Mutating a minibinder against gp16

The target is the Mu-like prophage protein gp16 from Stappiaceae, possibly a single domain of it.

Target sequence: MNAYAKIHVLKKNANLDDDTYRDLLERETGKRSCKGMASAEQLKVISALQRLLPEQDPNAAQGKRATGKFAKKLQALWIAGHNLGVIANKSDEAMIAFLQRQTGLDHHRFLQDGRDANKAIDALKMWLRRSTQNYDLFTQDQNQSPILNDYRFQICLHIWAELAKVGKEPAQTLTTYMVACCGKDDPGSLNSTDWIQLMNRLGKFYRSVKK

Starting binder: MERLSPEQKRRIRAILRLIEDLMEDLYFYANRILKGLAKAAEKNGPGAYSKVREIRTEVFVQYEIFRRLIRSLIAEI

Modelled complex:
């Protein structure tokens, strides 16, 4: 199978609209068309598309486990969007209204049915990627360090890079900031409470800088 | 008011991609050197190993932020 055929299949499997696909091409290659891509450019595009493939949740096939776990996943993503400066209203009511508009599904379905919950999760992830112009957010790649697959670390890296772009970092380094917040210098050693404190503190600062 | 021509924007993006590639190469060598230093420090006790591990972690985090910064600049330009 040639690379263009593989890219076409991956684009379809990742459910990308044409504008999102062209933005990805431009980010990875500098081109908005796949015409004349070198082999290295083709590999970059393939790798980026593979990281965007829909989440596979084995419980979704049963349709029984939409409550609790799926509600927490959606809430965590919604709060992540708030910390990323994309979502102004972090309430569950605002989240439900947004997801109903995006999926066309009643909230009982995406909170309780595993298949419908995964559709809502994937829609929210893609919307956050487009809104931040960062298609590396909420991706996993088994060929990289495991900590880079942690969505919470991805969020912190994104925010810090945005602050660094405008010279408004709240500390000399992200590691210094983590030590001040959580007393730890290794992102691999942070527990769930540490991550919540770090992301909320950094997100609050980031939103104040964006205004 | 600042205005960049389409040609200037293409040139800036190309320079940013080159910088990204060069920094990836530098990180690769730095990480290999620090990995080797960690092995040597392990022979000198846990305090020496811990210090090298802290430095290696810092280099890793700073590289990952830099990579994301460059990609954000490319997307913005």
């Amino acid at each position: 199978m040639n690379a263009y055929a593989k890219i076409h299949v991956l684009k379809k499997n990742a459910n990308l609209d044409d504008d999102t696909y062209r933005d990805l091409l431009e980010r990875e290659t500098g081109k908005r068309s796949c015409k004349g891509m070198a082999s290295a450019e083709q590999l970059k595009v393939i790798s980026a598309l593979q990281r965007l493939l829909p989440e596979q949740d084995p419980n979704a096939a049963q349709g029984k486990r939409a409550t609790g776990k799926f509600a927490k996943k959606l809430q965590a993503l919604w709060i992540a969007g708030h910390n990323l400066g994309v979502i102004a209203n972090k309430s569950d009511e605002a989240m439900i209204a947004f997801l109903q508009r995006q999926t066309g599904l009643d909230h009982h379905r995406f909170l309780q049915d595993g298949r419908d919950a995964n559709k809502a999760i994937d829609a929210l992830k893609m919307w956050l990627r487009r809104s931040t112009q960062n298609y590396d957010l909420f991706t996993q790649d088994q060929n990289q360090s495991p900590i880079l697959n942690d969505y919470r670390f991805q969020i912190c890296l994104h925010i810090w890079a945005e602050l660094a772009k405008v010279g408004k970092e709240p500390a000399q380094t992200l590691t210094t900031y983590m030590v001040a917040c959580c007393g730890k210098d290794d992102p691999g050693s942070l527990n769930s409470t540490d991550w919540i404190q770090l992301m909320n503190r950094l997100g609050k600062f980031y939103r104040s800088v964006k205004k | 008011m600042e205005r960049l021509s389409p040609e200037q924007k293409r040139r800036i993006r190309a320079i940013l991609r080159l910088i990204e590639d060069l920094m990836e190469d530098l990180y690769f060598y730095a990480n290999r050197i620090l990995k080797g230093l960690a092995k040597a420090a392990e022979k000198n006790g846990p305090g020496a190993y811990s210090k090298v591990r802290e430095i290696r972690t810092e280099v890793f985090v700073q590289y990952e932020i830099f990579r994301r910064l460059i990609r954000s600049l490319i997307a913005e330009i």

Every structure and binding outcome here comes from computation rather than experiment.

Step 1 applies Asp21→Asn + Arg53→Phe + Val61→Thr to the starting binder, the first incumbent. Asp21, in helix 1, grazes target Lys44. In helix 2, Arg53 forms a salt bridge with target Asp186, and Val61 rests on target Leu174 and Pro187. Under these mutations, the interface is predicted to become far weaker, and they are dropped. No reliable pose emerges. A lost charge pair or a hydroxyl in a nonpolar site could be responsible.

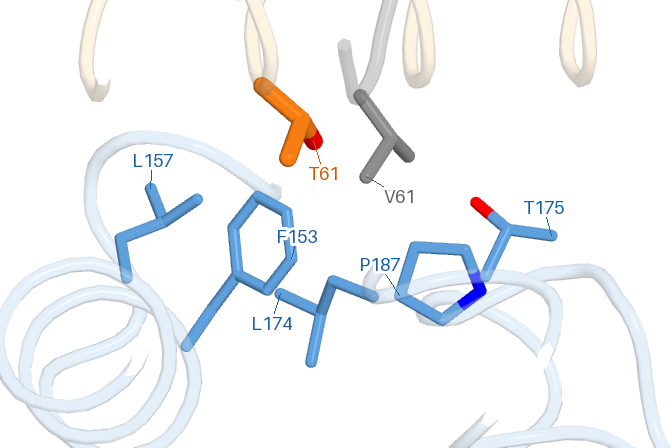
Val61→Thr near target Phe153, Leu174 and Pro187, with the old side chain gray, the new one orange and target residues blue. Only one of the repeated predictions is pictured each time, with dashes for its possible hydrogen bonds; the text goes by what most predictions agree on, which may be fewer bonds.

Step 2 is Arg13→His + Ile65→Met. Arg13, in helix 1, brushes target Glu26, while Ile65 lies against target Leu157, Trp160, Ala161 and Leu174. Set against the incumbent, the variant is far inferior in predicted binding. Its placement is uncertain, but flexible methionine may fit this hydrophobic patch less well than a β-branched residue.

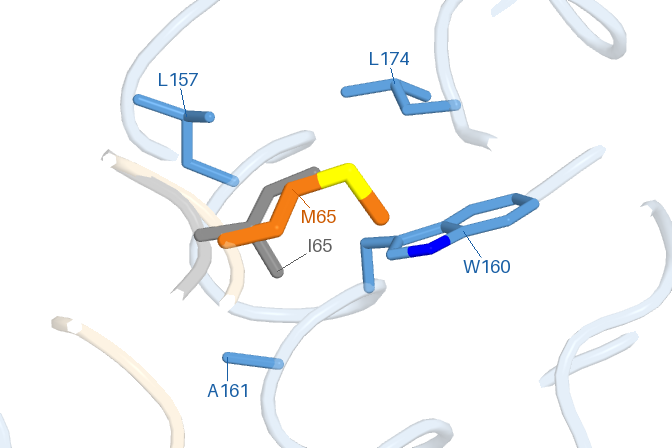
Ile65→Met, overlaid on the earlier pose, near target Leu157, Trp160, Ala161 and Leu174.

Step 3 is Val61→Ala + Arg68→Lys. Val61 touches target Leu174 and Pro187, and Arg68 leans on target Leu157. When introduced, the pair severely impairs modelled binding and is discarded. Again no pose is dependable. Alanine may leave a cavity, and lysine lacks arginine's broad guanidinium group.

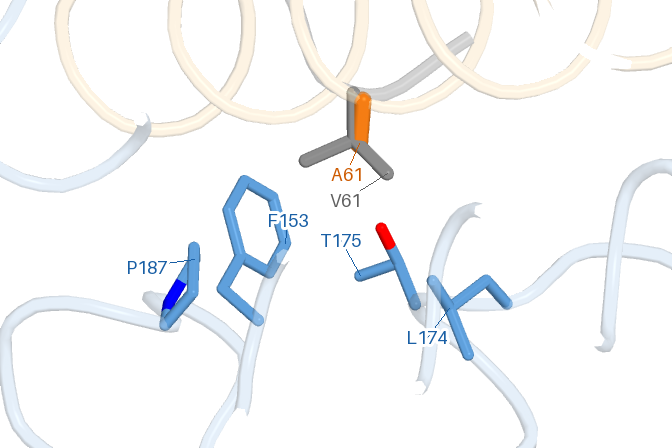
Val61→Ala, overlaid on the earlier pose, near target Phe153, Leu174 and Pro187.

Step 4 is Glu42→Lys + Leu73→Tyr. Glu42 has no consistent target contact, and Leu73 lies on target Lys165. According to the structural model, the pair increases binding, and the variant becomes the incumbent. Lys42 stays off the interface, while Tyr73 keeps the contact, perhaps giving the lysine chain a broader surface. Binder Arg68 gains a hydrogen bond to target Asn134 and a salt bridge to target Asp136, which may outweigh packing lost at binder Phe60 and Leu69. Neither mutation can be credited alone.

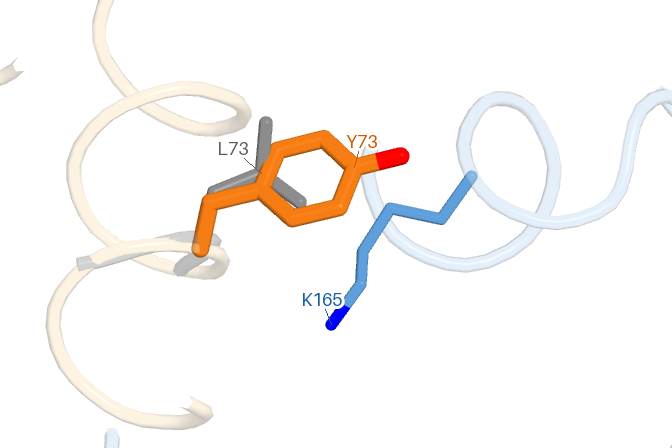
Leu73→Tyr beside target Lys165.

Step 5 is Asp25→Ser + Glu64→His + Leu69→Ile. Asp25 makes no lasting contact, Glu64 sits on target Leu148 and Leu157, and Leu69 meets target Ala161 and Lys165. The set is a predicted gain for binding, and all three mutations are carried forward. Ser25 remains free, His64 touches the same leucines, and Ile69 now covers target Ala161 and Ala164. Removing a carboxylate from a nonpolar surface plausibly helps, though that change is not tested separately.

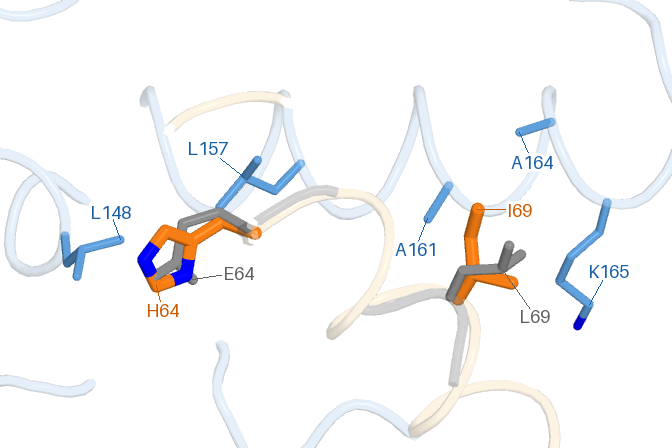
Leu69→Ile and Glu64→His near target Leu148, Leu157, Ala161, Ala164 and Lys165.

Step 6 is Asp21→Ile + Glu54→Gln. Asp21 now pairs with target Lys44, and Glu54 sits near the like charge of target Asp185. The interface is expected to become neither stronger nor weaker, so the incumbent stays. Ile21 loses the salt bridge, binder Arg13 and Arg17 release target Glu26, and Gln54 only skims Asp185. Relief of repulsion may offset the losses, or these helix 1 contacts may matter little.

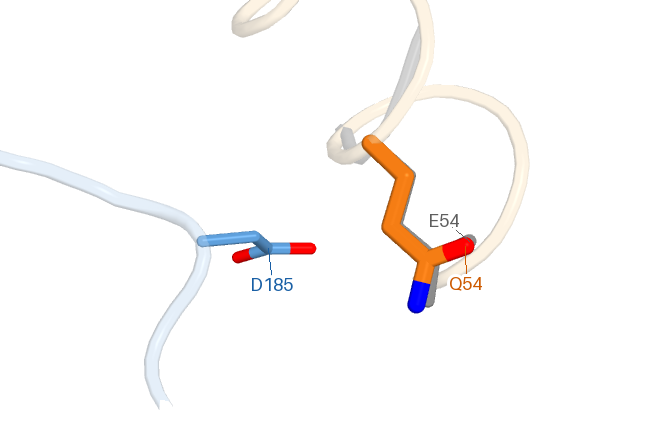
Glu54→Gln beside target Asp185.

Step 7 is Arg71→Glu + Ile74→Glu. Arg71 bridges target Glu28 and Asp136, though close to target Arg51, and Ile74 rests on target Arg27. Compared with the incumbent, the variant's computed binding is inferior. Glu71 puts a negative charge beside Asp136, Glu74 loses its contact, and helix 1 again lets go of target Glu26. Turning attraction into repulsion is a likely cost.

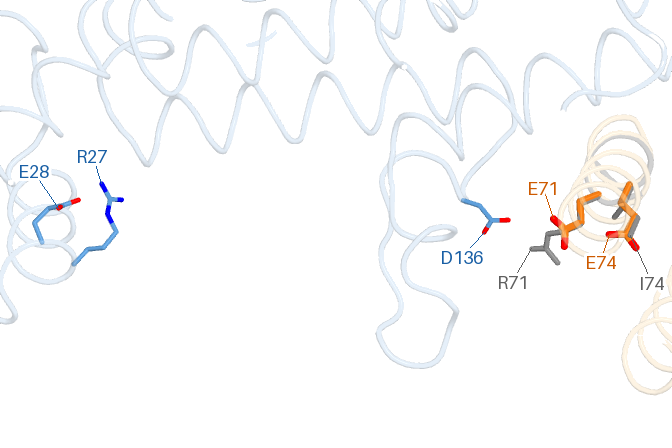
Arg71→Glu and Ile74→Glu near target Arg27, Glu28 and Asp136.

Step 8 is Val52→Ile + Thr57→Ile + Ile65→Val. Val52 has no regular partner, Thr57 touches target Asp186, and Ile65 now contacts target Trp160 and Leu174. Together they have no appreciable effect on predicted binding and are not kept. Ile52 stays clear, Ile57 also reaches target Asp185, and Val65 retains isoleucine's partners, suggesting that a smaller β-branched residue suffices.

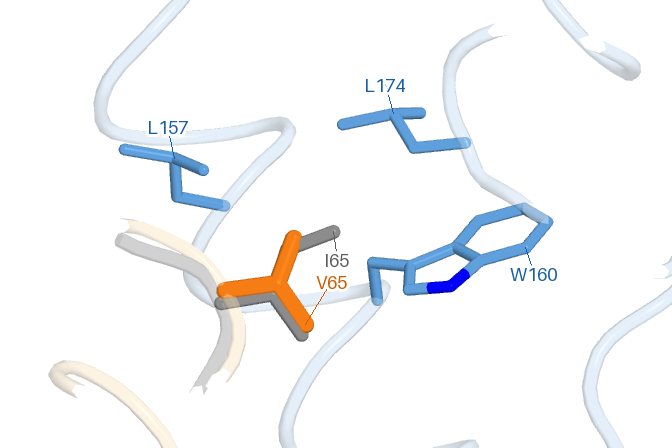
Ile65→Val near target Leu157, Trp160 and Leu174.

Step 9 is Arg13→Tyr + Phe60→Ser. Arg13 forms a salt bridge with target Glu26, and Phe60 nestles against target Ser145, Ile147, Leu148 and Phe153. In the model, the pair sharply decreases binding and is rejected. Neither new residue holds a contact. Since the Arg13 bridge also vanishes in step 6 without a net penalty, the missing phenyl ring is the likelier cause.

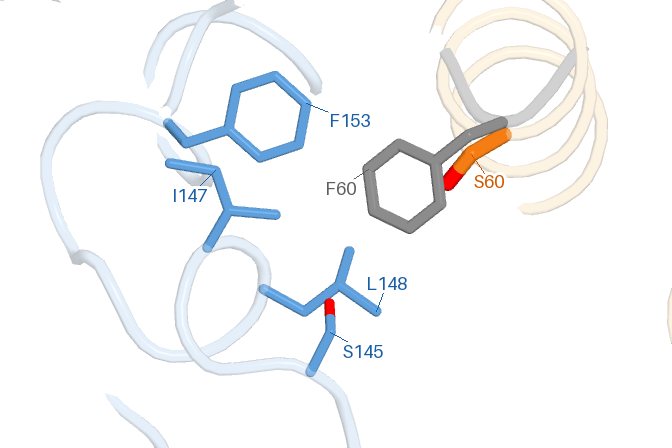
Phe60→Ser near target Ser145, Ile147, Leu148 and Phe153.

Step 10 is Val61→Trp + Arg71→Lys + Ser72→Asn. Val61 sits on target Leu174 and Pro187, Arg71 pairs with target Glu28 and Asp136, and Ser72 hydrogen-bonds to target Glu162 and Lys165. The combination is a large predicted loss for binding, leaving the incumbent in place. Trp61 additionally reaches target Phe153 and Met178, but binder Phe60 loses Phe153 and binder His64 loses target Leu157, which suggests crowding. Lys71 gives up the salt bridges, and Asn72 bonds only to Glu162.

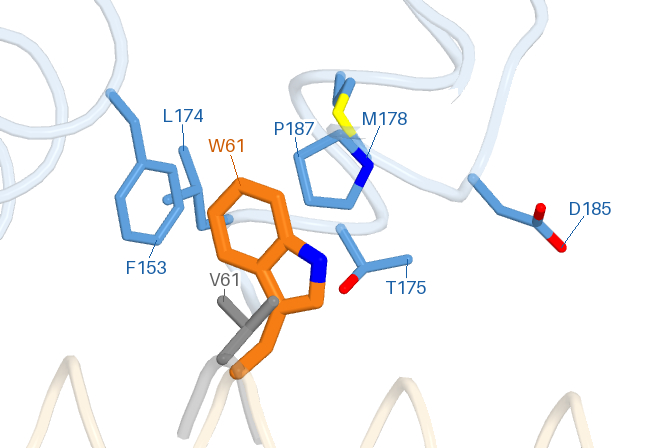
Val61→Trp among target Phe153, Leu174, Met178 and Pro187.

Step 11 is Phe60→Tyr + Arg68→Ser + Ile69→Leu. Phe60 occupies the patch around target Leu148 and Phe153. Arg68 bonds to target Asn134 and Asp136 and lies along target His158 and Ala161, while Ile69 covers target Ala161 and Ala164. With these mutations, the interface is expected to become much weaker, and they are set aside. No trustworthy pose results. Serine is probably too short for arginine's partners, and the tyrosine hydroxyl may fit poorly.

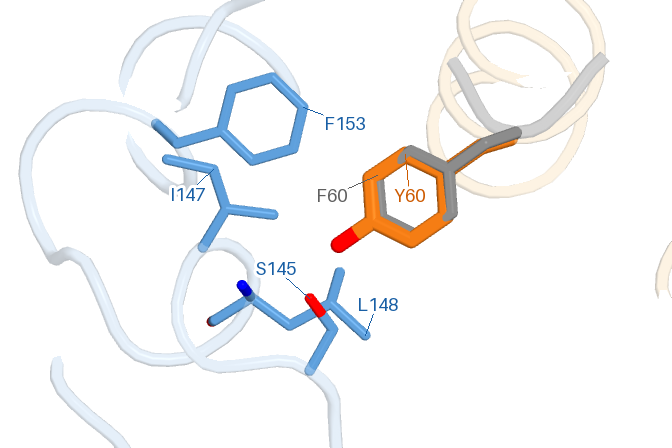
Phe60→Tyr near target Ser145, Ile147, Leu148 and Phe153.

Step 12 is Arg10→Lys + Ser72→Asp. Arg10 has no stable contact, and Ser72 bonds to target Glu162 and Lys165. Against the incumbent, the variant's modelled binding proves inferior. Lys10 stays free. Asp72 forms a salt bridge with Lys165 but faces the like charge of Glu162, and binder Arg67 loses its bridge to target Asp136. A small neutral hydroxyl seems better suited to these oppositely charged neighbors.

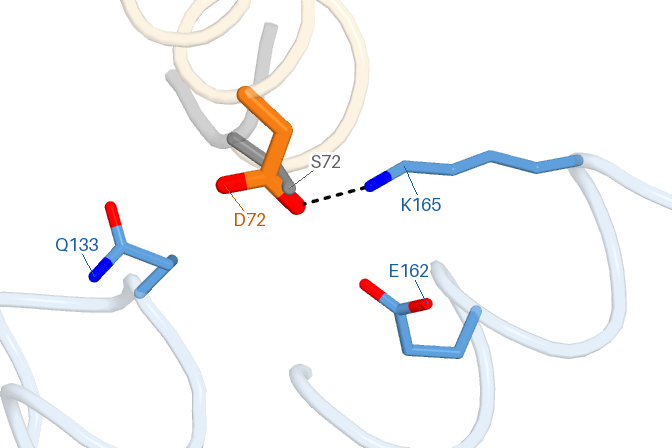
Ser72→Asp near target Glu162 and Lys165.

Step 13 is Arg10→Gln + Phe60→Ile + Ile74→Thr. Arg10 is unengaged, Phe60 covers target Ser145, Ile147, Leu148 and Phe153, and Ile74 touches target Arg27. Introduced together, they impair predicted binding and are dropped. Ile60 merely brushes Ser145, and neither Gln10 nor Thr74 holds a contact. Hydrophobicity alone apparently cannot replace the ring's reach.

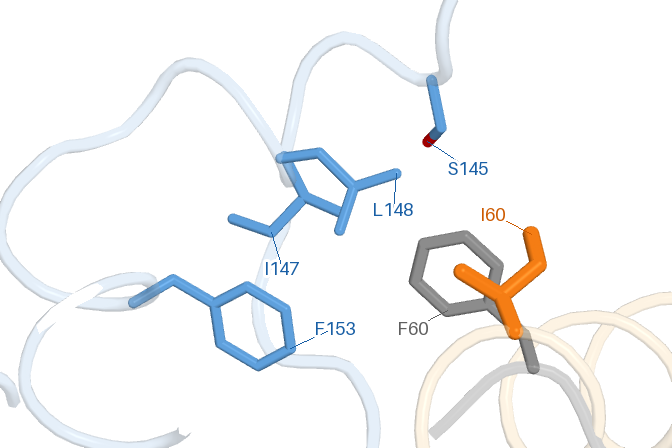
Phe60→Ile near target Ser145, Ile147, Leu148 and Phe153.

Step 14 is Arg68→Tyr + Ala75→Lys. Arg68 links target Asn134 and Asp136, and Ala75 grazes target Gln133. The structural model has the pair decreasing binding, so the incumbent remains. Tyr68 hydrogen-bonds to target His158 and Glu162 instead, and Lys75 only skims target Gln133 and Tyr135. Binder Arg67 also releases Asp136, and the new bonds probably fail to repay the lost charge pairing.

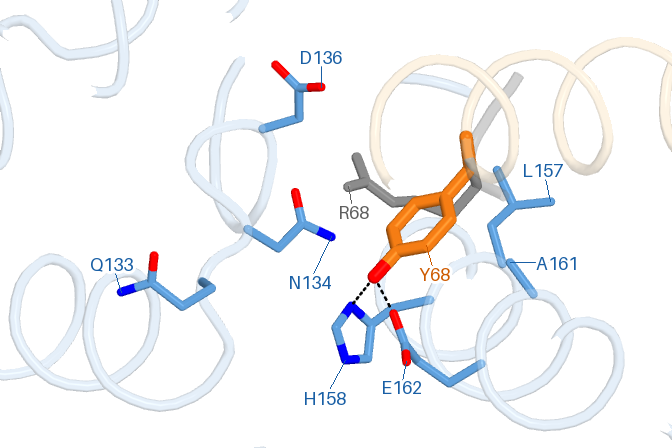
Arg68→Tyr among target Asn134, Asp136, His158 and Glu162.

Step 15 is Arg67→Ser + Ser72→Arg + Ile74→Glu. Arg67 pairs with target Asp136 near target Arg51, Ser72 bonds to target Glu162 and Lys165, and Ile74 lies on target Arg27. The set is a heavy computed loss for binding and is discarded. With no credible pose, the cause is unclear, though Arg72 could crowd its site and repel Lys165.

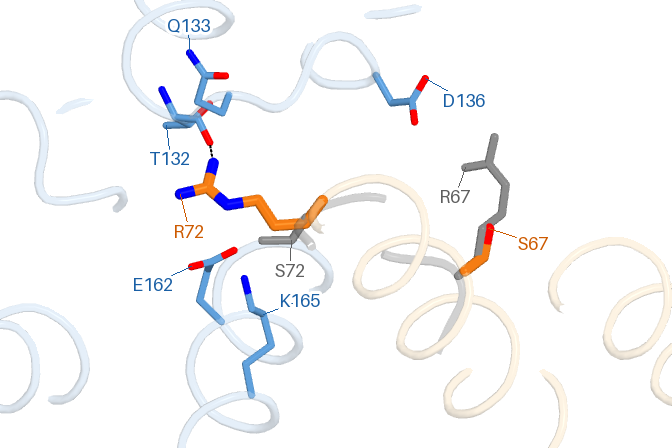
Ser72→Arg and Arg67→Ser near target Asp136, Glu162 and Lys165.

The best design is the incumbent from step 5, carrying Asp25→Ser + Glu42→Lys + Glu64→His + Leu69→Ile + Leu73→Tyr. It has a confidently modelled interface and is predicted to bind far better than the start.

Final binder: MERLSPEQKRRIRAILRLIEDLMESLYFYANRILKGLAKAAKKNGPGAYSKVREIRTEVFVQYHIFRRIIRSYIAEI

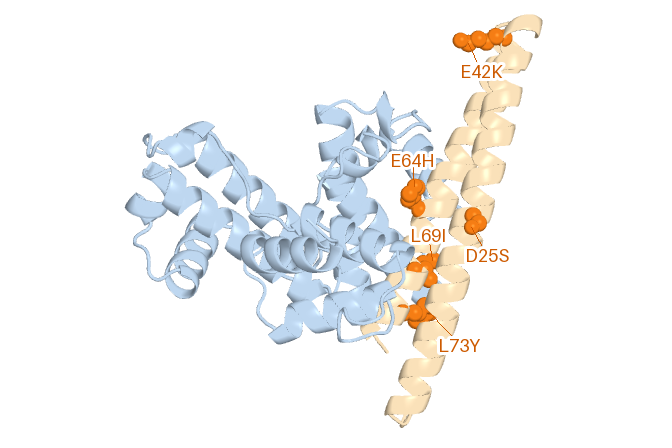
The final complex, with the target pale blue, the binder pale orange and side chains that differ from the start as orange spheres.

The predictions favor an interface carried mainly by binder helix 2, although every preference is inferred from grouped mutations. Its nonpolar core wants Phe60 against target Ile147, Leu148 and Phe153, Val61 against target Leu174 and Pro187, and isoleucine or valine at 65 against target Trp160. The favored design adds His64 over the target's leucines, Ile69 over its alanines and Tyr73 along its Lys165. Around this core, the models prefer binder arginines at 67, 68 and 71 near target Asp136, a small neutral Ser72 between target Glu162 and Lys165, and nonpolar Ile74 on target Arg27. Binder positions 21, 52, 54 and 57 appear more tolerant. The predictions argue against replacing Phe60, making position 61 smaller, bulkier or polar, giving up those arginines, and placing charge or bulk at 72.